Redesigning a minibinder against a TetR family regulator

The target was a TetR family transcriptional regulator from Nocardiaceae, a member of a well-known group of bacterial DNA-binding proteins.

Target sequence: MPILNAGHTVAEHKSATRTRILRAFGEVLAREGWDGASFKAVAAQAGLTRTVIYNYYSDKSEMLLAWSAHEIERFLDLLEHKLAGMDDPREMLQTVVELVLFEFAGPHPVTPPVMSLIPNATKLEFTSQLNELEDVVYRILVEGERSGVFHLIDARSASRCILGCLDPHRQTLAEGGAVDEVVARVVPFVMGAVGALDREPHGEPGCATICDAGEDNSPTEP

The starting design was a 92-residue minibinder: MPLTAEELMQRIDDLLNDPDIEELSEEEAQSRLNEIYDLIMELMFARGAGVGDPDFQAAFRGYHRARAMVLSGAAPSEAFDVLKKAVKKLKR

Co-folded model of the target and the binder:
Amino acid sequence: MPILNAGHTVAEHKSATRTRILRAFGEVLAREGWDGASFKAVAAQAGLTRTVIYNYYSDKSEMLLAWSAHEIERFLDLLEHKLAGMDDPREMLQTVVELVLFEFAGPHPVTPPVMSLIPNATKLEFTSQLNELEDVVYRILVEGERSGVFHLIDARSASRCILGCLDPHRQTLAEGGAVDEVVARVVPFVMGAVGALDREPHGEPGCATICDAGEDNSPTEP
Amino acid sequence: MPLTAEELMQRIDDLLNDPDIEELSEEEAQSRLNEIYDLIMELMFARGAGVGDPDFQAAFRGYHRARAMVLSGAAPSEAFDVLKKAVKKLKR
């Protein structure tokens, strides 16, 4: 089944009204929370009638799914743009972690825990988009492992764990926590978890010191 | 023996154009898509491209669209056509 962007069809992009509704929903959600994001409130914010909203969405859960998919697609587009042309897996992984944490701290920091609000049967499309985000991390990890920068037991599990470890920071950052301080703590944790090593021994003090000893010794593997 | 970039691209093309696609179950279609995904990854490495390469990013986005279509019950031929278009720029 297509994701909340209707399988990325032209129909999704033909509705300026749909985009207007979803923008209004996000604004009301950020201001009033889930309980305050009624069809009446969204209609007022969008400058539309409730009848118009009902032509697009049958209930708040459907609207939340559509809004969430719209936000995830926007984020995936931003991520794709930022990663374009990068070739260092460490920089790429850091960029993903930073952008996710920055997204949690954004001007509309309420990203409701969609999975807890939505029946399991209707979550499939939303989960598919989250799988796409996870796959971006997975591909970075595979590239890092092939190039010797990362050391992993299982890149797929690691990608899930990395994204999973970011979620606990959502509330703190949404409430105004300092994103740069969270980044400063989380990025080194993630790099440690993926077994990141310095590139060339001669370029880094710790590894270069071991390699510059002039012995045939390779760095000892753990 | 690792496959060359040309061999990898040929295998991707063969899997995308196999006439049996119309006969695949959802599970078989998903398995074929996953095989193509692995080949796209191998091709990326064989060409020295990185995960930030725009043509490979488009190919992987196309895989996810095709996978979502199969999971939603679309005909496998429709899903594979989406992926075929997404990998078009990988042909040299």

The site lay mainly along two helical stretches of the target, E73 to L83 and N131 to R146, together with M92 and the loop from A84 to M86. It mixed acidic side chains such as D77, E80, E132 and D135 with the basic R139 and R146 and with hydrophobic residues such as L79, V136 and I140. The binder faced it with its second and third helices and the loop between them.

All structures and effects described here came from computation, and none from experiment. Each mutant was built from the best design so far and compared with it, and the changed positions always belong to the binder.

1. Changing V to I at position 51 and A to M at position 58 was predicted to be harmful. In the binder's loop, V51 had nestled against the target's M92, R139, I140 and E143, while A58, in the third helix, only grazed the target's E80. The mutant could not be placed reliably on the target, so its new contacts were unknown. Both side chains grew and may have crowded the interface, but either could have been responsible. The starting design was kept.

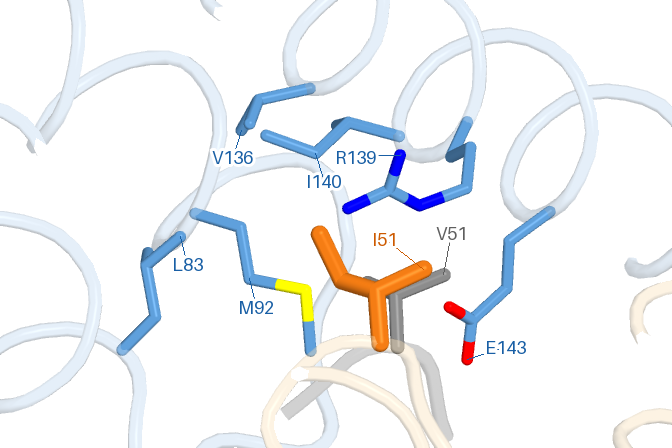
V to I at position 51 is shown near the target's M92, R139, I140 and E143, with the old side chain in gray, the new one in orange and target residues in blue. Here and below, any dashes link polar atoms that lie close in one sampled model; some don't hold up in repeat predictions, and the text doesn't count them.

2. The mutant with Q to R at position 57 and F to L at position 60 scored below the starting design. Both positions lay in the third helix, Q57 against the target's E80 and F60 against its R139. An arginine beside a glutamate looked attractive, yet no dependable complex emerged. Leucine lacks the flat aromatic face that can lie along an arginine, which may have mattered. Neither change was retained.

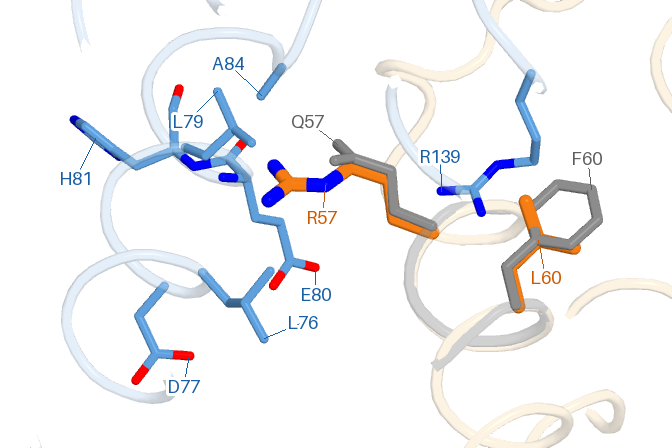
Q to R at position 57 and F to L at position 60 are overlaid on the earlier pose, near the target's D77, E80 and R139.

3. Together, F to Y at position 45, V to K at position 51 and G to L at position 52 were predicted to diminish binding. F45, in the second helix, had rested on the target's V142, E143 and R146, and G52 had made a backbone hydrogen bond with the target's G85. The mutant's placement was uncertain. Lysine would have brought charge to a partly hydrophobic spot, and leucine might have strained the loop, but the causes could not be separated. All three were dropped.

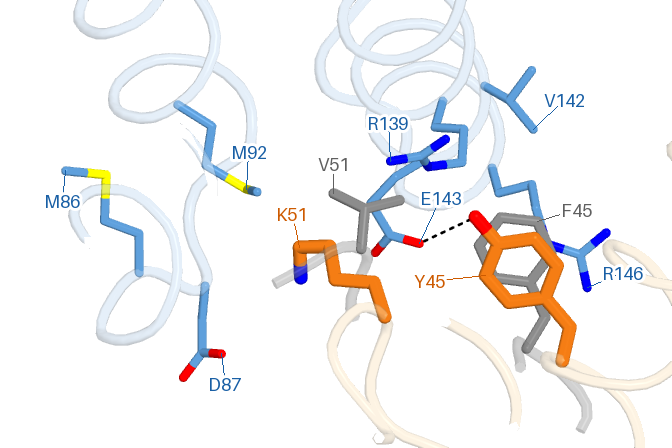
V to K at position 51 and F to Y at position 45 appear with the target's M92, R139, V142, E143 and R146.

4. Y to L at position 37, E to D at position 42 and R to K at position 65 were predicted to be deleterious as a set, and were discarded. Only Y37, in the second helix, had engaged the target consistently, lying against its D135 and hydrogen bonding to it. A leucine side chain cannot make that bond, a plausible reason why the mutant found no convincing arrangement.

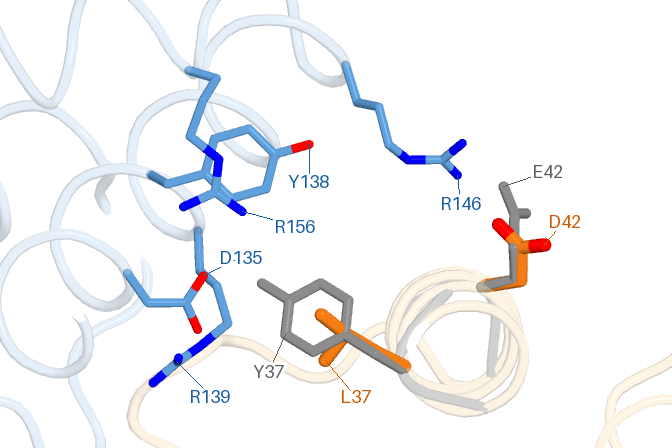
Y to L at position 37 and E to D at position 42 are superimposed on the earlier pose, beside the target's D135, Y138 and R139.

5. With F to V at position 60, R to F at position 61 and L to A at position 71, the binder scored below the starting design. Its R61, in the third helix, had formed salt bridges with the target's D77, E80 and E132, which phenylalanine could not replace. Valine also offered less surface to the target's R139, while L71 had had no lasting contact. Either of the first two losses might explain the unresolved binding mode, and the mutant was set aside.

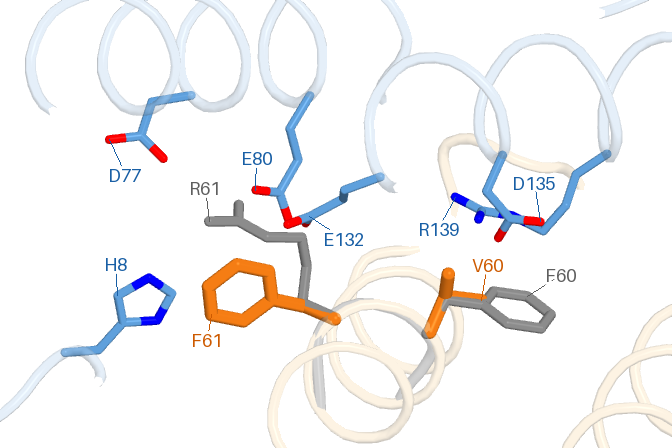
R to F at position 61 and F to V at position 60 are drawn on the earlier pose with the target's D77, E80, E132 and R139.

6. Changing G to A at both position 52 and position 62 was predicted to be harmful, so the glycines stayed. G62, in the third helix, had no regular partner, whereas G52 met the target's G85 backbone to backbone. Glycine allows close approaches and unusual backbone angles, so even a methyl group may have disturbed the loop. With no trustworthy model of the complex, that remained an inference.

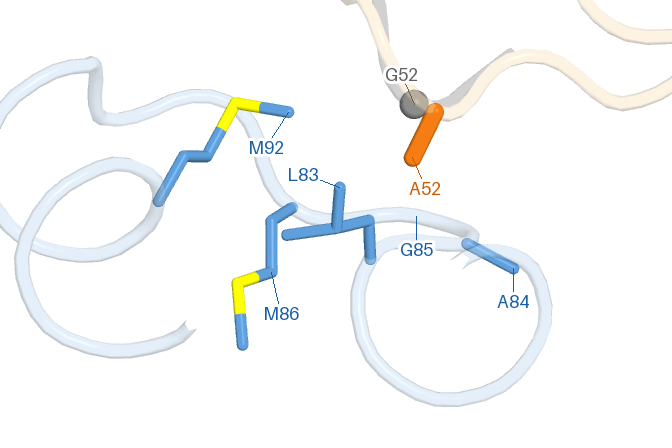
G to A at position 52 is placed on the earlier pose, next to the target's A84, G85 and M86.

7. The pairing of Y to I at position 37 with S to A at position 72 was predicted to diminish binding. S72, in the third helix, had not been a consistent part of the interface. Isoleucine, like leucine before it, removed the hydroxyl available to the target's D135, and again the complex was poorly defined. This suggested a role for the tyrosine, though it was never changed alone. The starting design remained in place.

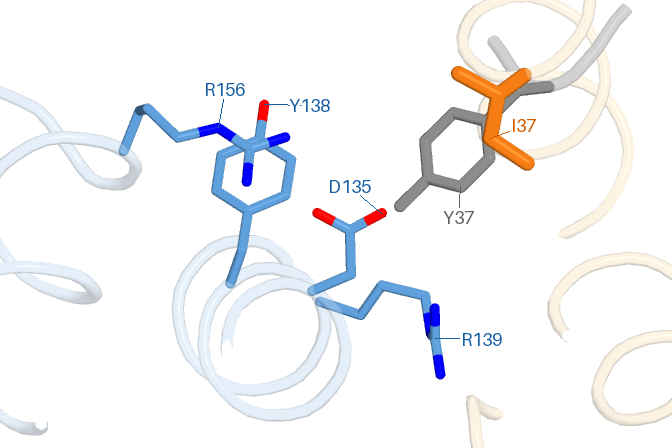
Y to I at position 37 is seen with the target's D135, Y138, R139 and R156.

8. A mutant carrying V to P at position 51 and R to K at position 61 scored below the starting design and was not kept. The backbone of V51 had hydrogen bonded to the target's E143, and proline has no amide hydrogen to donate. Lysine preserved the charge at 61 but not arginine's broad head, which can span neighboring acids. Either could account for the lack of a reliable fit.

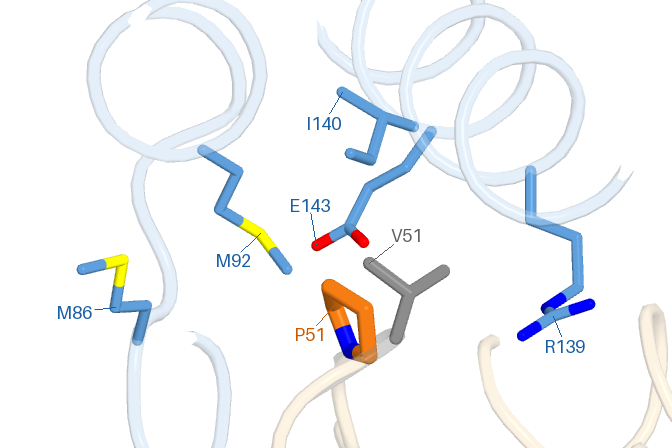
V to P at position 51 is overlaid on the earlier pose among the target's M92, R139, I140 and E143.

9. For F to E at position 60 with R to Q at position 61, the predicted effect was deleterious. Glutamate might have paired with the target's R139, but no credible complex supported that idea. The changes removed an aromatic contact and made this part of the binder more negative opposite the target's D77, E80 and E132, probably a poor match. Both were rejected.

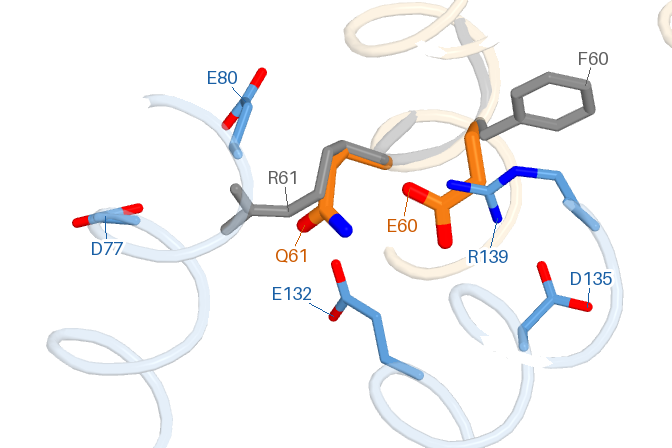
R to Q at position 61 and F to E at position 60 are set on the earlier pose, facing the target's D77, E80, E132 and R139.

10. Changing R to L at position 61 and R to W at position 67 was predicted to be harmful, leaving the starting design ahead. R67, in the third helix, had only brushed the target's N131, so the loss of the salt bridges from R61 seemed the likelier cause. The mutant's position on the target was unclear, however, and the bulky tryptophan could also have contributed.

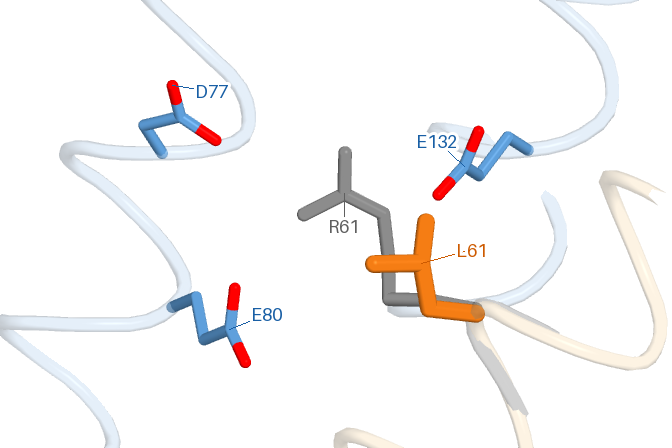
R to L at position 61 is superimposed on the earlier pose with the target's D77, E80 and E132.

11. The mutant with M to D at position 41, F to V at position 56 and K to R at position 91 scored far above the starting design. In the second helix, M41 had leaned on the target's R139, whereas D41 formed a salt bridge with the target's R146. V56, in the third helix, lightly touched the target's R139, where F56 had had no stable contact. Position 91, near the binder's end, had no steady partner before or after. Meanwhile F45 lost contact with the target's V142, and V51 stopped pressing against its E143 but kept the backbone hydrogen bond. The new charge pair was the most evident explanation, although no mutant isolated it. All three changes were carried forward.

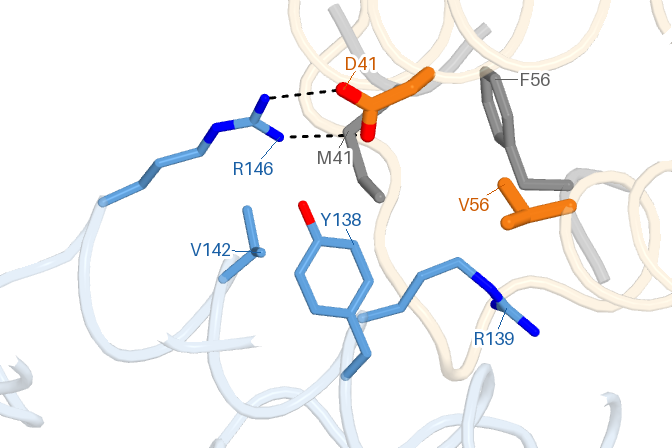
M to D at position 41 and F to V at position 56 are shown with the target's Y138, R139, V142 and R146.

12. F to Y at position 45 and Q to F at position 57 were predicted to boost binding. Y45 lay against the target's R146, just as F45 had. Q57 had touched the target's E80 and hydrogen bonded to its backbone, and F57 traded that bond for contact with the target's L79, E80 and V136. Covering this hydrophobic patch probably helped, though the two changes were not tested apart. Y45 had also appeared in mutant 3, a reminder that a losing combination says little about each member. This became the best design so far.

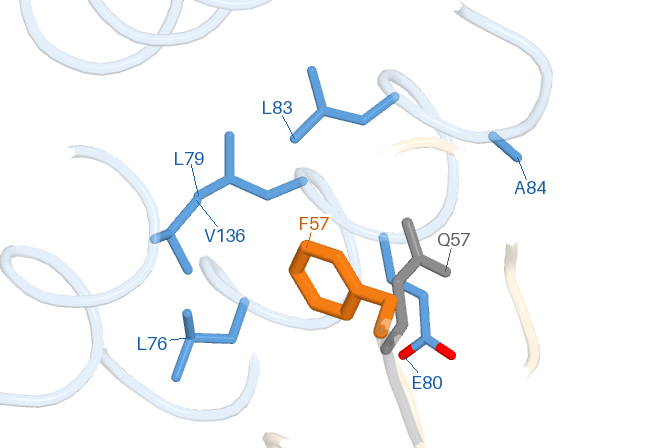
Q to F at position 57 is pictured with the target's L76, L79, E80, L83 and V136.

13. The combination of Y to E at position 37, G to P at position 50 and F to D at position 57 was predicted to be strongly deleterious. It put one acid where Y37 had bonded to the target's D135, and another where F57 had covered the target's L79, E80 and V136. Charge repulsion and lost packing were likely, and proline may have distorted the loop where G50 had skimmed the target's E143. No dependable complex was obtained, and mutant 12 was retained.

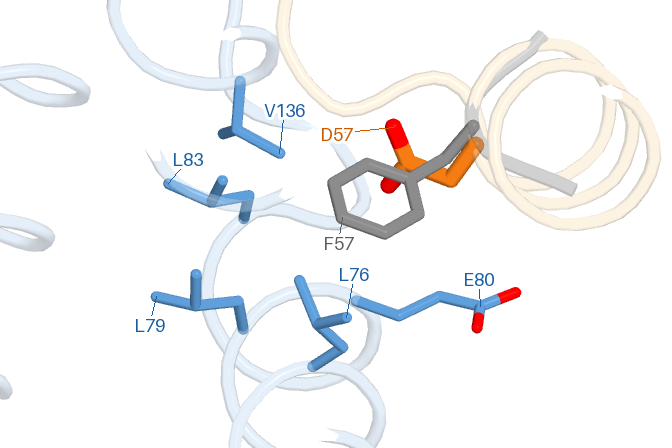
F to D at position 57 is drawn on the earlier pose near the target's L79, E80 and V136.

14. With V to K at position 51 and R to Q at position 61, the mutant scored far below the best design so far. By then R61 lay against the target's L76 and formed salt bridges with its E73, D77, E80 and E132, which neutral glutamine could not reproduce. Lysine probably suited the target's M92 and I140 less well than valine had. The binding mode was again uncertain, and neither change was adopted.

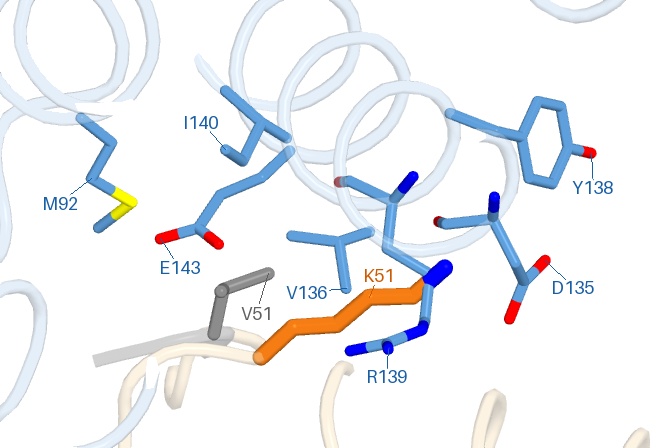
V to K at position 51 appears beside the target's M92, R139, I140 and E143.

15. Changing Y to H at position 45, F to M at position 60 and R to Y at position 61 was predicted to diminish binding greatly. The original side chains had met the target's R146, R139 and acidic cluster, respectively. Without a reliable placement the loss could not be apportioned, but it agreed with every other mutant that gave up F60 or R61. These changes were discarded.

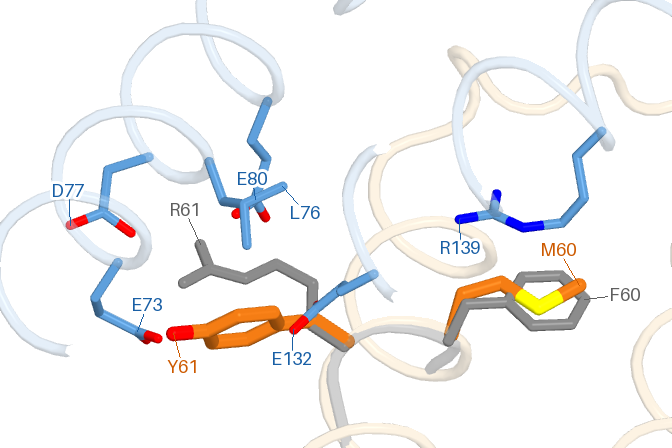
R to Y at position 61 and F to M at position 60 are overlaid on the earlier pose with the target's E73, D77, E80, E132 and R139.

The best design overall was mutant 12, which scored far above the start and had a confidently predicted interface. It carried D41, Y45, V56, F57 and R91.

Final sequence: MPLTAEELMQRIDDLLNDPDIEELSEEEAQSRLNEIYDLIDELMYARGAGVGDPDVFAAFRGYHRARAMVLSGAAPSEAFDVLKKAVKKLRR

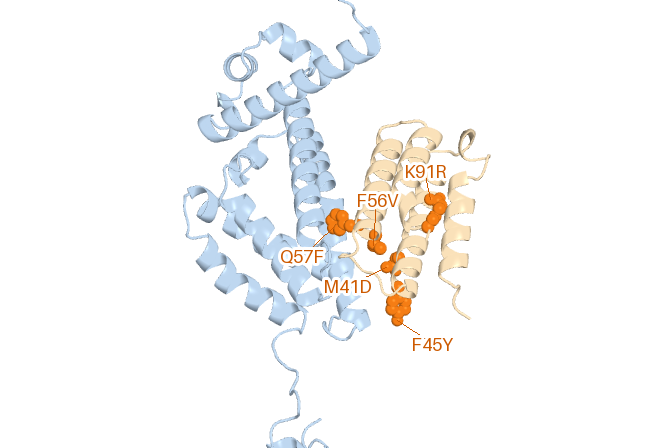
The whole final complex is shown with the target in pale blue, the binder in pale orange and the side chains that differ from the start as orange spheres.

What did this target want from a binder? Every mutant held several changes, so the lessons about single positions were inferences. The predictions favored arginine at 61 for the target's acidic cluster, phenylalanine at 60 against its R139, and tyrosine at 37 to hydrogen bond with its D135, a partner shared by the binder's unchanged H64. In the loop they favored valine at 51 against the target's M92 and I140, and glycine at 52 beside its G85. The gains came with an acid at 41 paired with the target's R146, an aromatic ring kept at 45 against that same arginine, and phenylalanine at 57 over the target's L79 and V136. The predictions argued against replacing R61, even with lysine, against giving up the rings at 37 and 60, against charge at 57, and against added bulk or proline in the loop.